Mutations at the interface between a minibinder and phosphoheptose isomerase

The surface that the binder covers on bacterial phosphoheptose isomerase is formed mainly by two helices and the loops that follow them, and it mixes nonpolar side chains with charges of both signs. The binder is a helical miniprotein of 81 residues. All structures and binding effects described here are computed predictions, not experimental findings.

Target sequence: MMDIRQFASGYISELVSLLGAFPKDRFEDIVKTLLDAHEKQNNILIMGNGGSASTASHFACDINKGCSMDLDKKFKVYCLNDNVATMLALANDVSYESVFAEQMKSFYSPGDVVIGISGSGNSQNVLNAIAYANENQGITIGLSGFSGGKLASLARISLVAEIDDMQKVEDVHMIVVHMLMQALYAALHDGGRPC

Starting binder sequence: MKTKLELAREHTRIGRILYERTMAGEATDEQYEAYARAGREAEAAGLSYQAARRIVKILEANPDVDVDELLALDNDEIPDA

Predicted starting complex, target first:
Amino acid sequence: MMDIRQFASGYISELVSLLGAFPKDRFEDIVKTLLDAHEKQNNILIMGNGGSASTASHFACDINKGCSMDLDKKFKVYCLNDNVATMLALANDVSYESVFAEQMKSFYSPGDVVIGISGSGNSQNVLNAIAYANENQGITIGLSGFSGGKLASLARISLVAEIDDMQKVEDVHMIVVHMLMQALYAALHDGGRPC
Amino acid sequence: MKTKLELAREHTRIGRILYERTMAGEATDEQYEAYARAGREAEAAGLSYQAARRIVKILEANPDVDVDELLALDNDEIPDA
């Protein structure tokens, strides 16, 4: 019989342990890449499926509104899973595997940063988007879990939440996007916090 | 022992194959691992992923360019092709 309090304690303990091995050097690489994109006014494209789609959408809001609100130059984040009509049209008329890469053909410019979020690291639509950017002068970032999957090998900068637990992988990815929000804000607002 | 140019060319060749196979849904784990390995070898020689690609693209477009001068540039100084 599961003890609910003990379950919660175990979940939290495992997450804390996972975060103890958090790859700070990869996080630093991501921060520097996004600051450079801001300076050059490149787009930042982000996408994922399911929970990762929610994380991608959340990141776009945090950076475009929260981080950029008081800046002369704004971040330019586009979440490619946010337009449901476009997602459904591409999935129906082309394939679900192409829903992100096809949108990139409309929005993408050389030098853009592309962030793919896939817990397994093996989501084909994310892999297609990252591969497209790699072949078209992009800078690619992968957020994955487990052992990293194909995404960890494909993206130029790879951050892997190394655990066999999808929910905790997604927890780490959400922590990463919140840490990015605070780090980018601090770098561009003389060390403050967005509140 | 591979030169910087050989490393840039190999990483680019493997990456182009992987792109075509990924877009076709036919890329294997071994192909992804080969790409990652080629990237690590290039980085160990001082070539970032973008620098390696830019060097190859420049040479394809301008075969008479001085390769030694191109390879002497810092990664960030290598222009787009």
């Amino acid at each position: 019989m599961m003890d609910i309090r003990q379950f919660a304690s175990g979940y939290i303990s495992e997450l804390v342990s996972l975060l103890g091995a958090f790859p700070k050097d990869r996080f630093e690489d991501i921060v520097k890449t996004l600051l450079d994109a801001h300076e050059k006014q490149n787009n930042i494209l982000i996408m994922g499926n399911g929970g990762s789609a929610s994380t991608a959408s959340h990141f776009a809001c945090d950076i475009n509104k929260g981080c950029s609100m008081d800046l002369d130059k704004k971040f330019k984040v586009y979440c490619l899973n946010d337009n449901v009509a476009t997602m459904l049209a591409l999935a129906n008329d082309v394939s679900y595997e192409s829903v992100f890469a096809e949108q990139m053909k409309s929005f993408y410019s050389p030098g853009d940063v592309v962030i793919g979020i896939s817990g397994s690291g093996n989501s084909q639509n994310v892999l297609n988007a990252i591969a497209y950017a790699n072949e078209n002068q992009g800078i690619t970032i992968g957020l994955s879990g487990f052992s990293g999957g194909k995404l960890a090998s494909l993206a130029r900068i790879s951050l892997v939440a190394e655990i066999d637990d999808m929910q905790k992988v997604e927890d780490v990815h959400m922590i990463v996007v919140h840490m990015l929000m605070q780090a980018l804000y601090a770098a561009l607002h003389d060390g403050g916090r967005p509140c | 022992m591979k030169t910087k140019l050989e490393l840039a060319r190999e990483h680019t060749r493997i990456g182009r194959i992987l792109y075509e196979r990924t877009m076709a849904g036919e890329a294997t784990d071994e192909q992804y691992e080969a790409y990652a390995r080629a990237g690590r070898e290039a980085e160990a020689a001082g070539l970032s992923y973008q620098a390696a690609r830019r060097i190859v693209k420049i040479l394809e477009a301008n075969p008479d360019v001085d390769v030694d001068e191109l390879l002497a540039l810092d990664n960030d100084e290598i222009p787009d092709a």

Each mutant is made from, and compared with, the best design so far, called the template. Mutations are always in the binder, and every residue numbered above 100 belongs to the target.

The first mutant, Y35N, replaces a helix 2 tyrosine that rests on the target's L154. Our model estimates that it diminishes binding. No reliable bound arrangement emerges, perhaps because a short, polar asparagine cannot cover the leucine as the ring does.

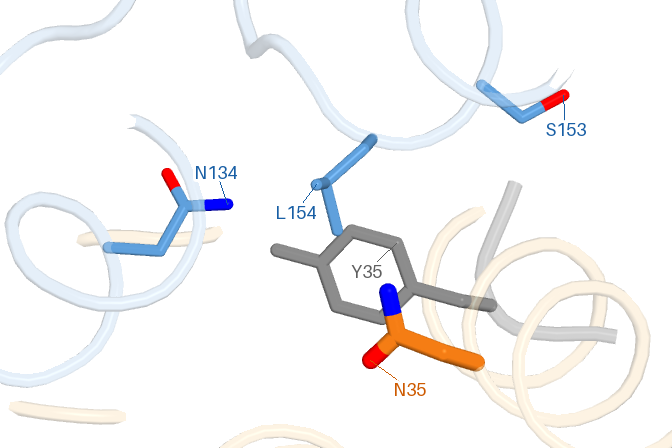
Y35N beside target residues N134, S153 and L154, with the old side chain in gray, the new one in orange and the target's residues in blue. These views use one predicted model apiece and draw its polar contacts as dashes; a bond that most other predictions lack is treated as absent in the text.

D29E lengthens a helix 2 aspartate that only grazes the target's K150. For this mutant the interface is predicted to bind better, and it becomes the template. The glutamate also just grazes K150, so the contacts do not explain the gain, although its longer reach may help it attract the lysine.

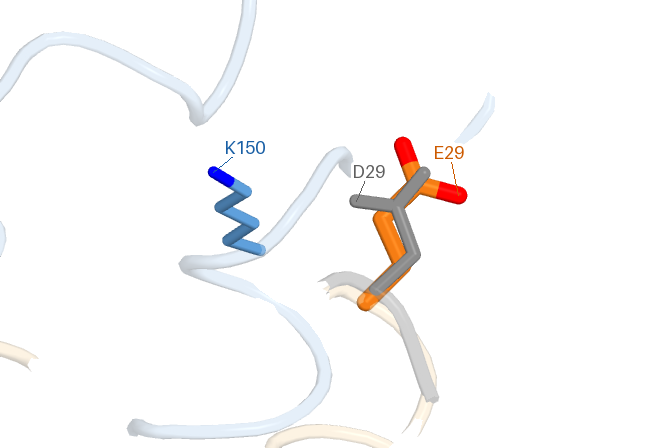
D29E beside the target's K150.

Q50Y replaces a helix 3 glutamine that lies against the target's I139 and hydrogen-bonds to the backbone of G138. The predicted outcome is a large loss of affinity. The binder can no longer be placed with confidence, which suggests that a bulky ring fits poorly here.

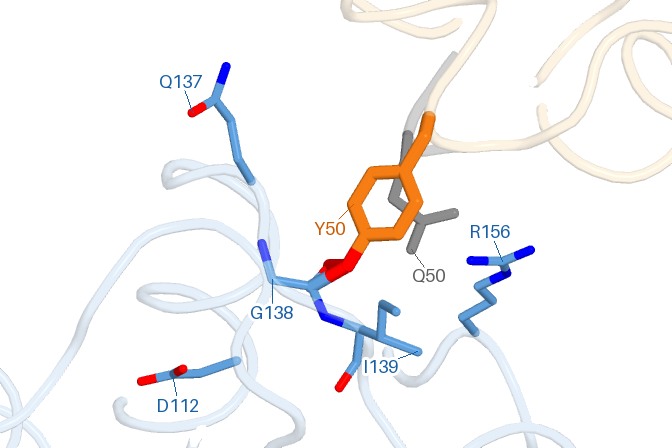
Q50Y among target residues Q137, G138, I139 and R156.

A36N enlarges a helix 2 alanine that sits against the target's S153. The mutant is predicted to bind about as well as the template and is not kept. Asparagine retains the contact, and the binder's T22 picks up N128, so there seems to be room for a small polar group without much reward.

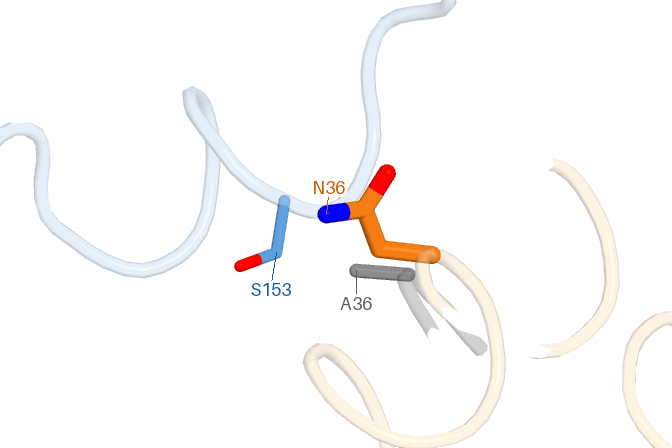
A36N beside the target's S153.

E77D shortens a loop glutamate that has no lasting contact with the target. Computationally, this binder binds comparably to the template, which stays in place. The aspartate keeps the charge and likewise makes no stable contact, which probably accounts for the indifference.

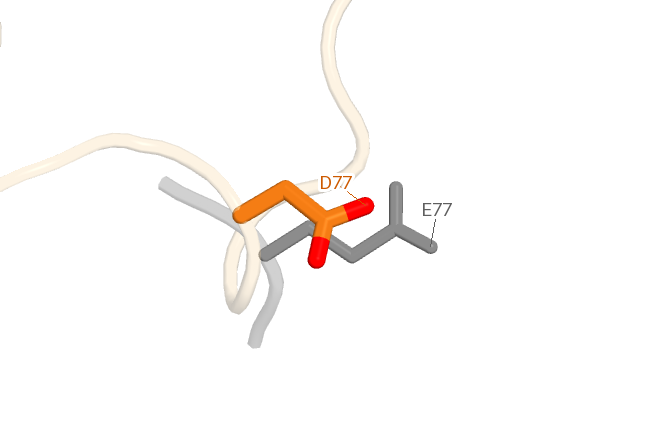
E77D, with no target residue near enough to be drawn.

Y49W enlarges a helix 3 aromatic residue that leans on the target's R156. We would expect binding to be stronger than the template's, and the mutation is carried forward. Tryptophan reaches N134 and A155 as well as R156, and its broader ring probably buries more of this surface.

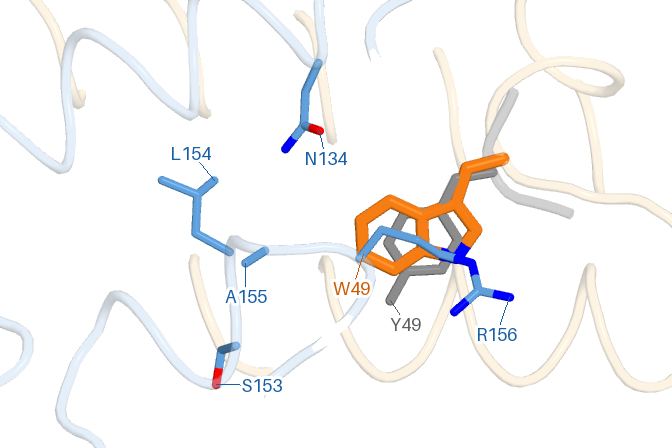
Y49W among target residues N134, L154, A155 and R156.

D80N removes the charge from a loop aspartate near the binder's C-terminus that brushes the target's Q137. Our model estimates that binding is essentially unchanged, and the template stands. The asparagine settles against P110 and the binder's R53 gains a hydrogen bond to the N134 backbone, but these additions bring no evident benefit.

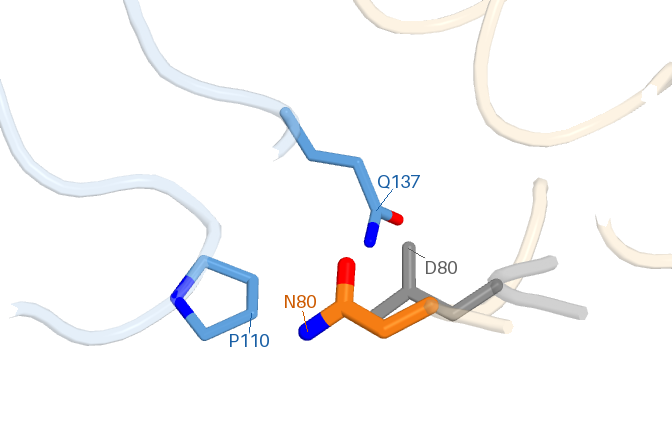
D80N beside the target's P110 and Q137.

E29K/E43V/Q50M changes three polar residues. In the template, E29 lies against the target's K150, E43 on helix 2 forms a salt bridge with R156, and Q50 contacts G138 and I139. The prediction is a large loss of affinity, with no dependable binding mode. Placing lysine beside lysine, removing a salt bridge and giving up a hydrogen bond could each contribute, but their effects cannot be separated.

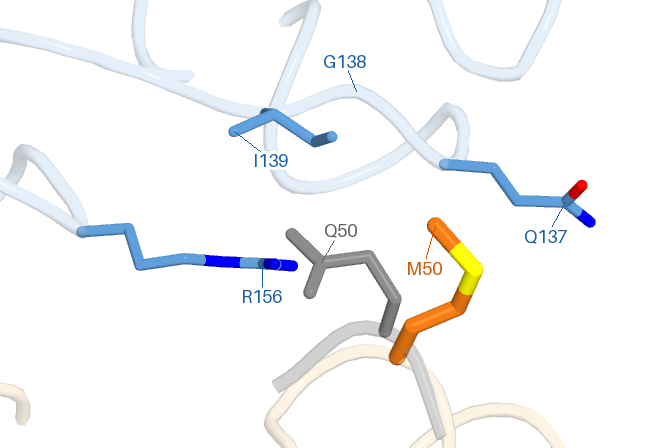
Q50M among target residues Q137, G138, I139 and R156.

G15Q/Y19S/R53M alters three neighbors of the target's E135. On helix 1, G15 skims it and Y19 covers it together with A131 and Y132, while R53 on helix 3 forms a salt bridge with it. The mutant is predicted to bind far worse, and no convincing complex forms. Losing both aromatic packing and charge pairing is a plausible cause, though no single mutation can be blamed.

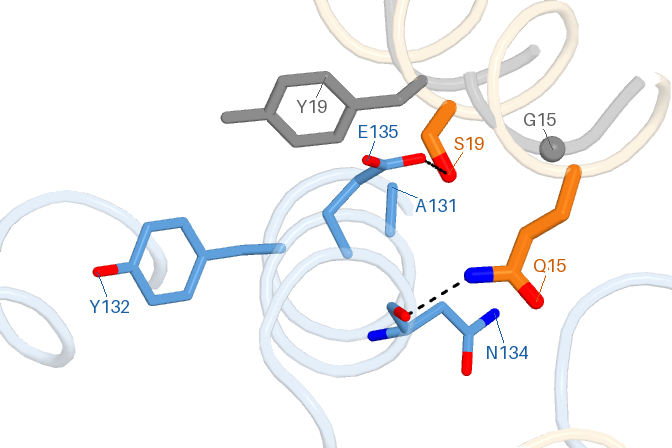
Y19S and G15Q near target residues A131, Y132, N134 and E135.

A61E puts a charge at a helix 3 position with no persistent target contact. Its computed binding is comparable to the template's, and it is not adopted. The glutamate does not engage the target either, and the binder's Q50 shifts its hydrogen bond from the backbone of G138 to that of Q137, apparently an even exchange.

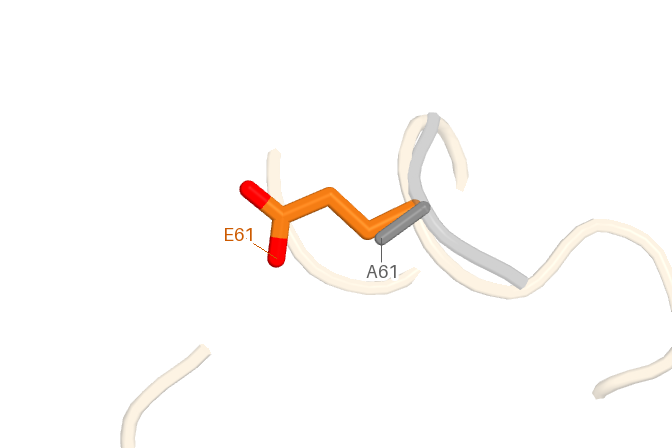
A61E, with no target residue near enough to be drawn.

H11F/Q50E/D80N changes a helix 1 histidine with no stable target contact, the glutamine that meets G138 and I139, and the aspartate that brushes Q137. The modelled interface binds better, and all three mutations enter the template. F11 still makes no stable contact. E50 stays on I139 and forms a salt bridge with R156, which the binder's E43 gives up, while N80 rests on P110 and hydrogen-bonds to its backbone. Elsewhere in the binder, W49 gains L154, and R53 and K57 hydrogen-bond to the backbones of N134 and E135, respectively. The new charge pair is an attractive explanation, since D80N alone made little difference, but no mutant isolates Q50E.

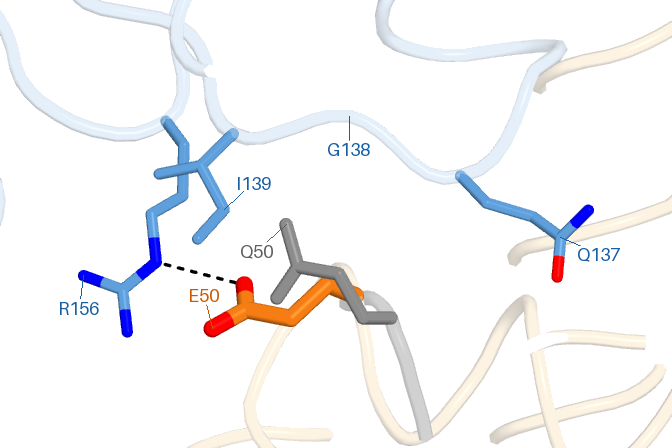
Q50E among target residues Q137, G138, I139 and R156.

E43I replaces the glutamate that now only grazes the target's R156. We would expect binding to be weaker than the template's. Isoleucine makes no lasting contact, and the binder's K57 loses its hydrogen bond to E135. A negative charge near R156 may be useful even without a direct salt bridge.

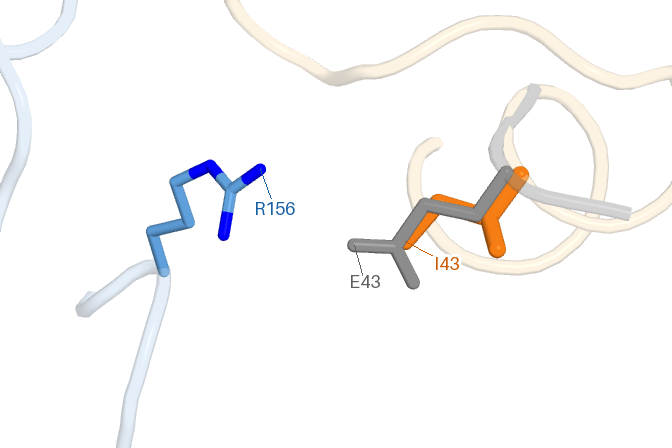
E43I beside the target's R156.

W49Y restores tyrosine where tryptophan spans the target's L154, A155 and R156. Our model estimates that the reversion diminishes binding. Tyrosine holds only R156, and the binder's R54 loses touch with Q137, supporting the inference that the larger ring's coverage matters.

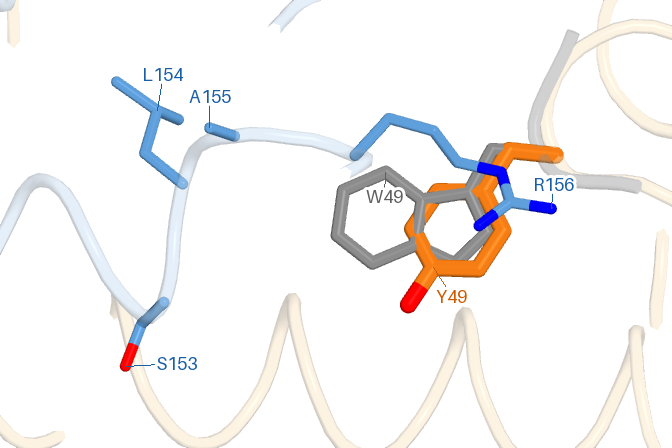
W49Y among target residues S153, L154, A155 and R156.

A27L enlarges an alanine in the loop between helices 1 and 2 that makes glancing contact with the target's K150. The mutant is predicted to bind far worse. Its backbone gains a hydrogen bond to K150 while the binder's R54 leaves Q137, changes that hardly explain so large a loss. The leucine may disturb the loop that positions the two helices.

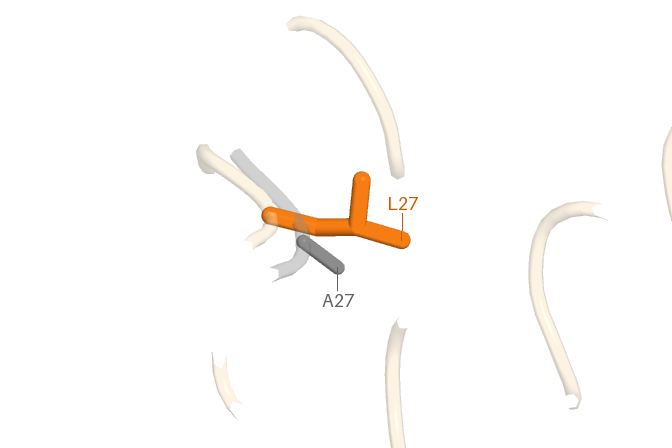
A27L, with no target residue near enough to be drawn.

T22Y/R53H/A81L involves three separate parts of the binder. T22 on helix 1 nestles among the target's L127, N128 and A131, with its backbone hydrogen-bonded to Q124. R53 bonds to E135 and the N134 backbone, and the backbone of the terminal A81 bonds to Q137. Computationally, the mutant compares very unfavorably with the template and finds no well-defined position on the target. Crowding by the tyrosine and loss of the arginine's reach and charge are both possible causes, neither tested alone.

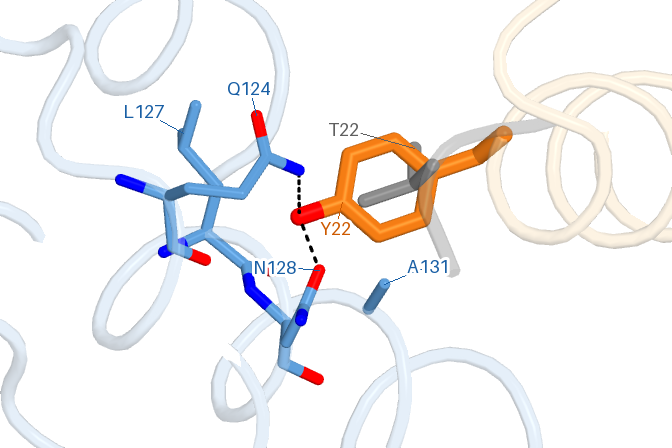
T22Y among target residues Q124, L127, N128 and A131.

Y32W enlarges a helix 2 tyrosine that lies across the target's K150 and L154. We would expect binding to be much weaker than the template's. No trustworthy complex is obtained, suggesting that this site accommodates a single ring but not the wider indole.

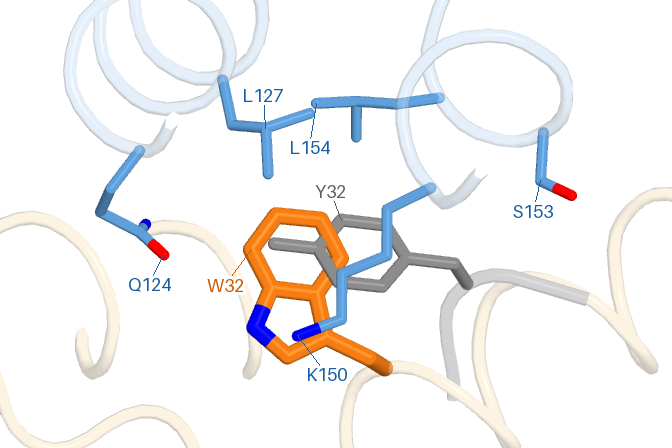
Y32W among target residues Q124, L127, K150 and L154.

N80Y replaces the loop asparagine that touches and hydrogen-bonds to the target's P110. The predicted outcome is no appreciable change in affinity, so the template is retained. Tyrosine contacts P110, G111 and Q137 and hydrogen-bonds to the G111 backbone, while the binder's R54 loses Q137. The changes may cancel, or contacts so near the chain end may count for little.

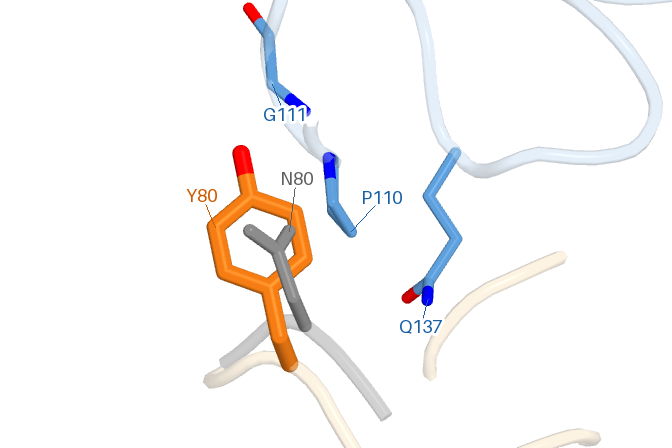
N80Y among target residues P110, G111 and Q137.

The best design overall is therefore H11F/D29E/Y49W/Q50E/D80N. It is predicted to bind far better than the starting design, through a confidently modelled interface.

Final binder sequence: MKTKLELAREFTRIGRILYERTMAGEATEEQYEAYARAGREAEAAGLSWEAARRIVKILEANPDVDVDELLALDNDEIPNA

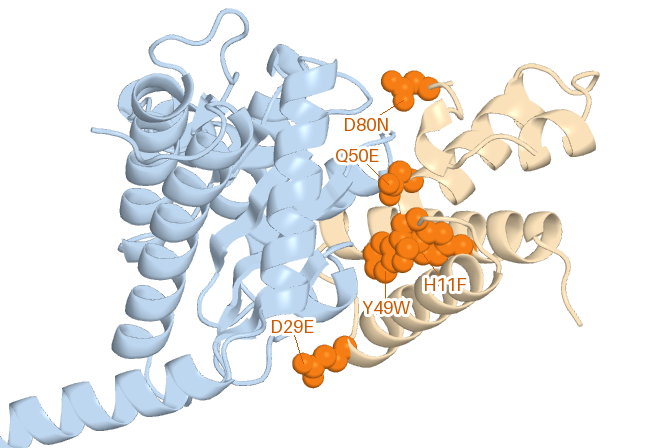
The final complex, with the target in pale blue, the binder in pale orange and the side chains that differ from the start as orange spheres.

The predictions favor a binder that surrounds the target's L154 with aromatic rings of suitable size: tyrosine at binder positions 32 and 35, and tryptophan at 49, where it also covers A155 and R156. They favor glutamates near the target's positive charges, at 29 beside K150 and at 43 and 50 near R156. On the neighboring target helix, the binder's Y19 supplies a ring over A131 and Y132, T22 a compact side chain against L127, and R53 a positive partner for E135. The case for these three, like that for E50, rests on modelled contacts and combined mutations.

Binder positions 36, 61, 77 and 80 tolerate the substitutions tried, with little predicted effect. The changes that the predictions argue against are a small polar residue at 35, a hydrophobic replacement for the acid at 43, and extra bulk in the form of leucine at 27, tryptophan at 32 or tyrosine at 50.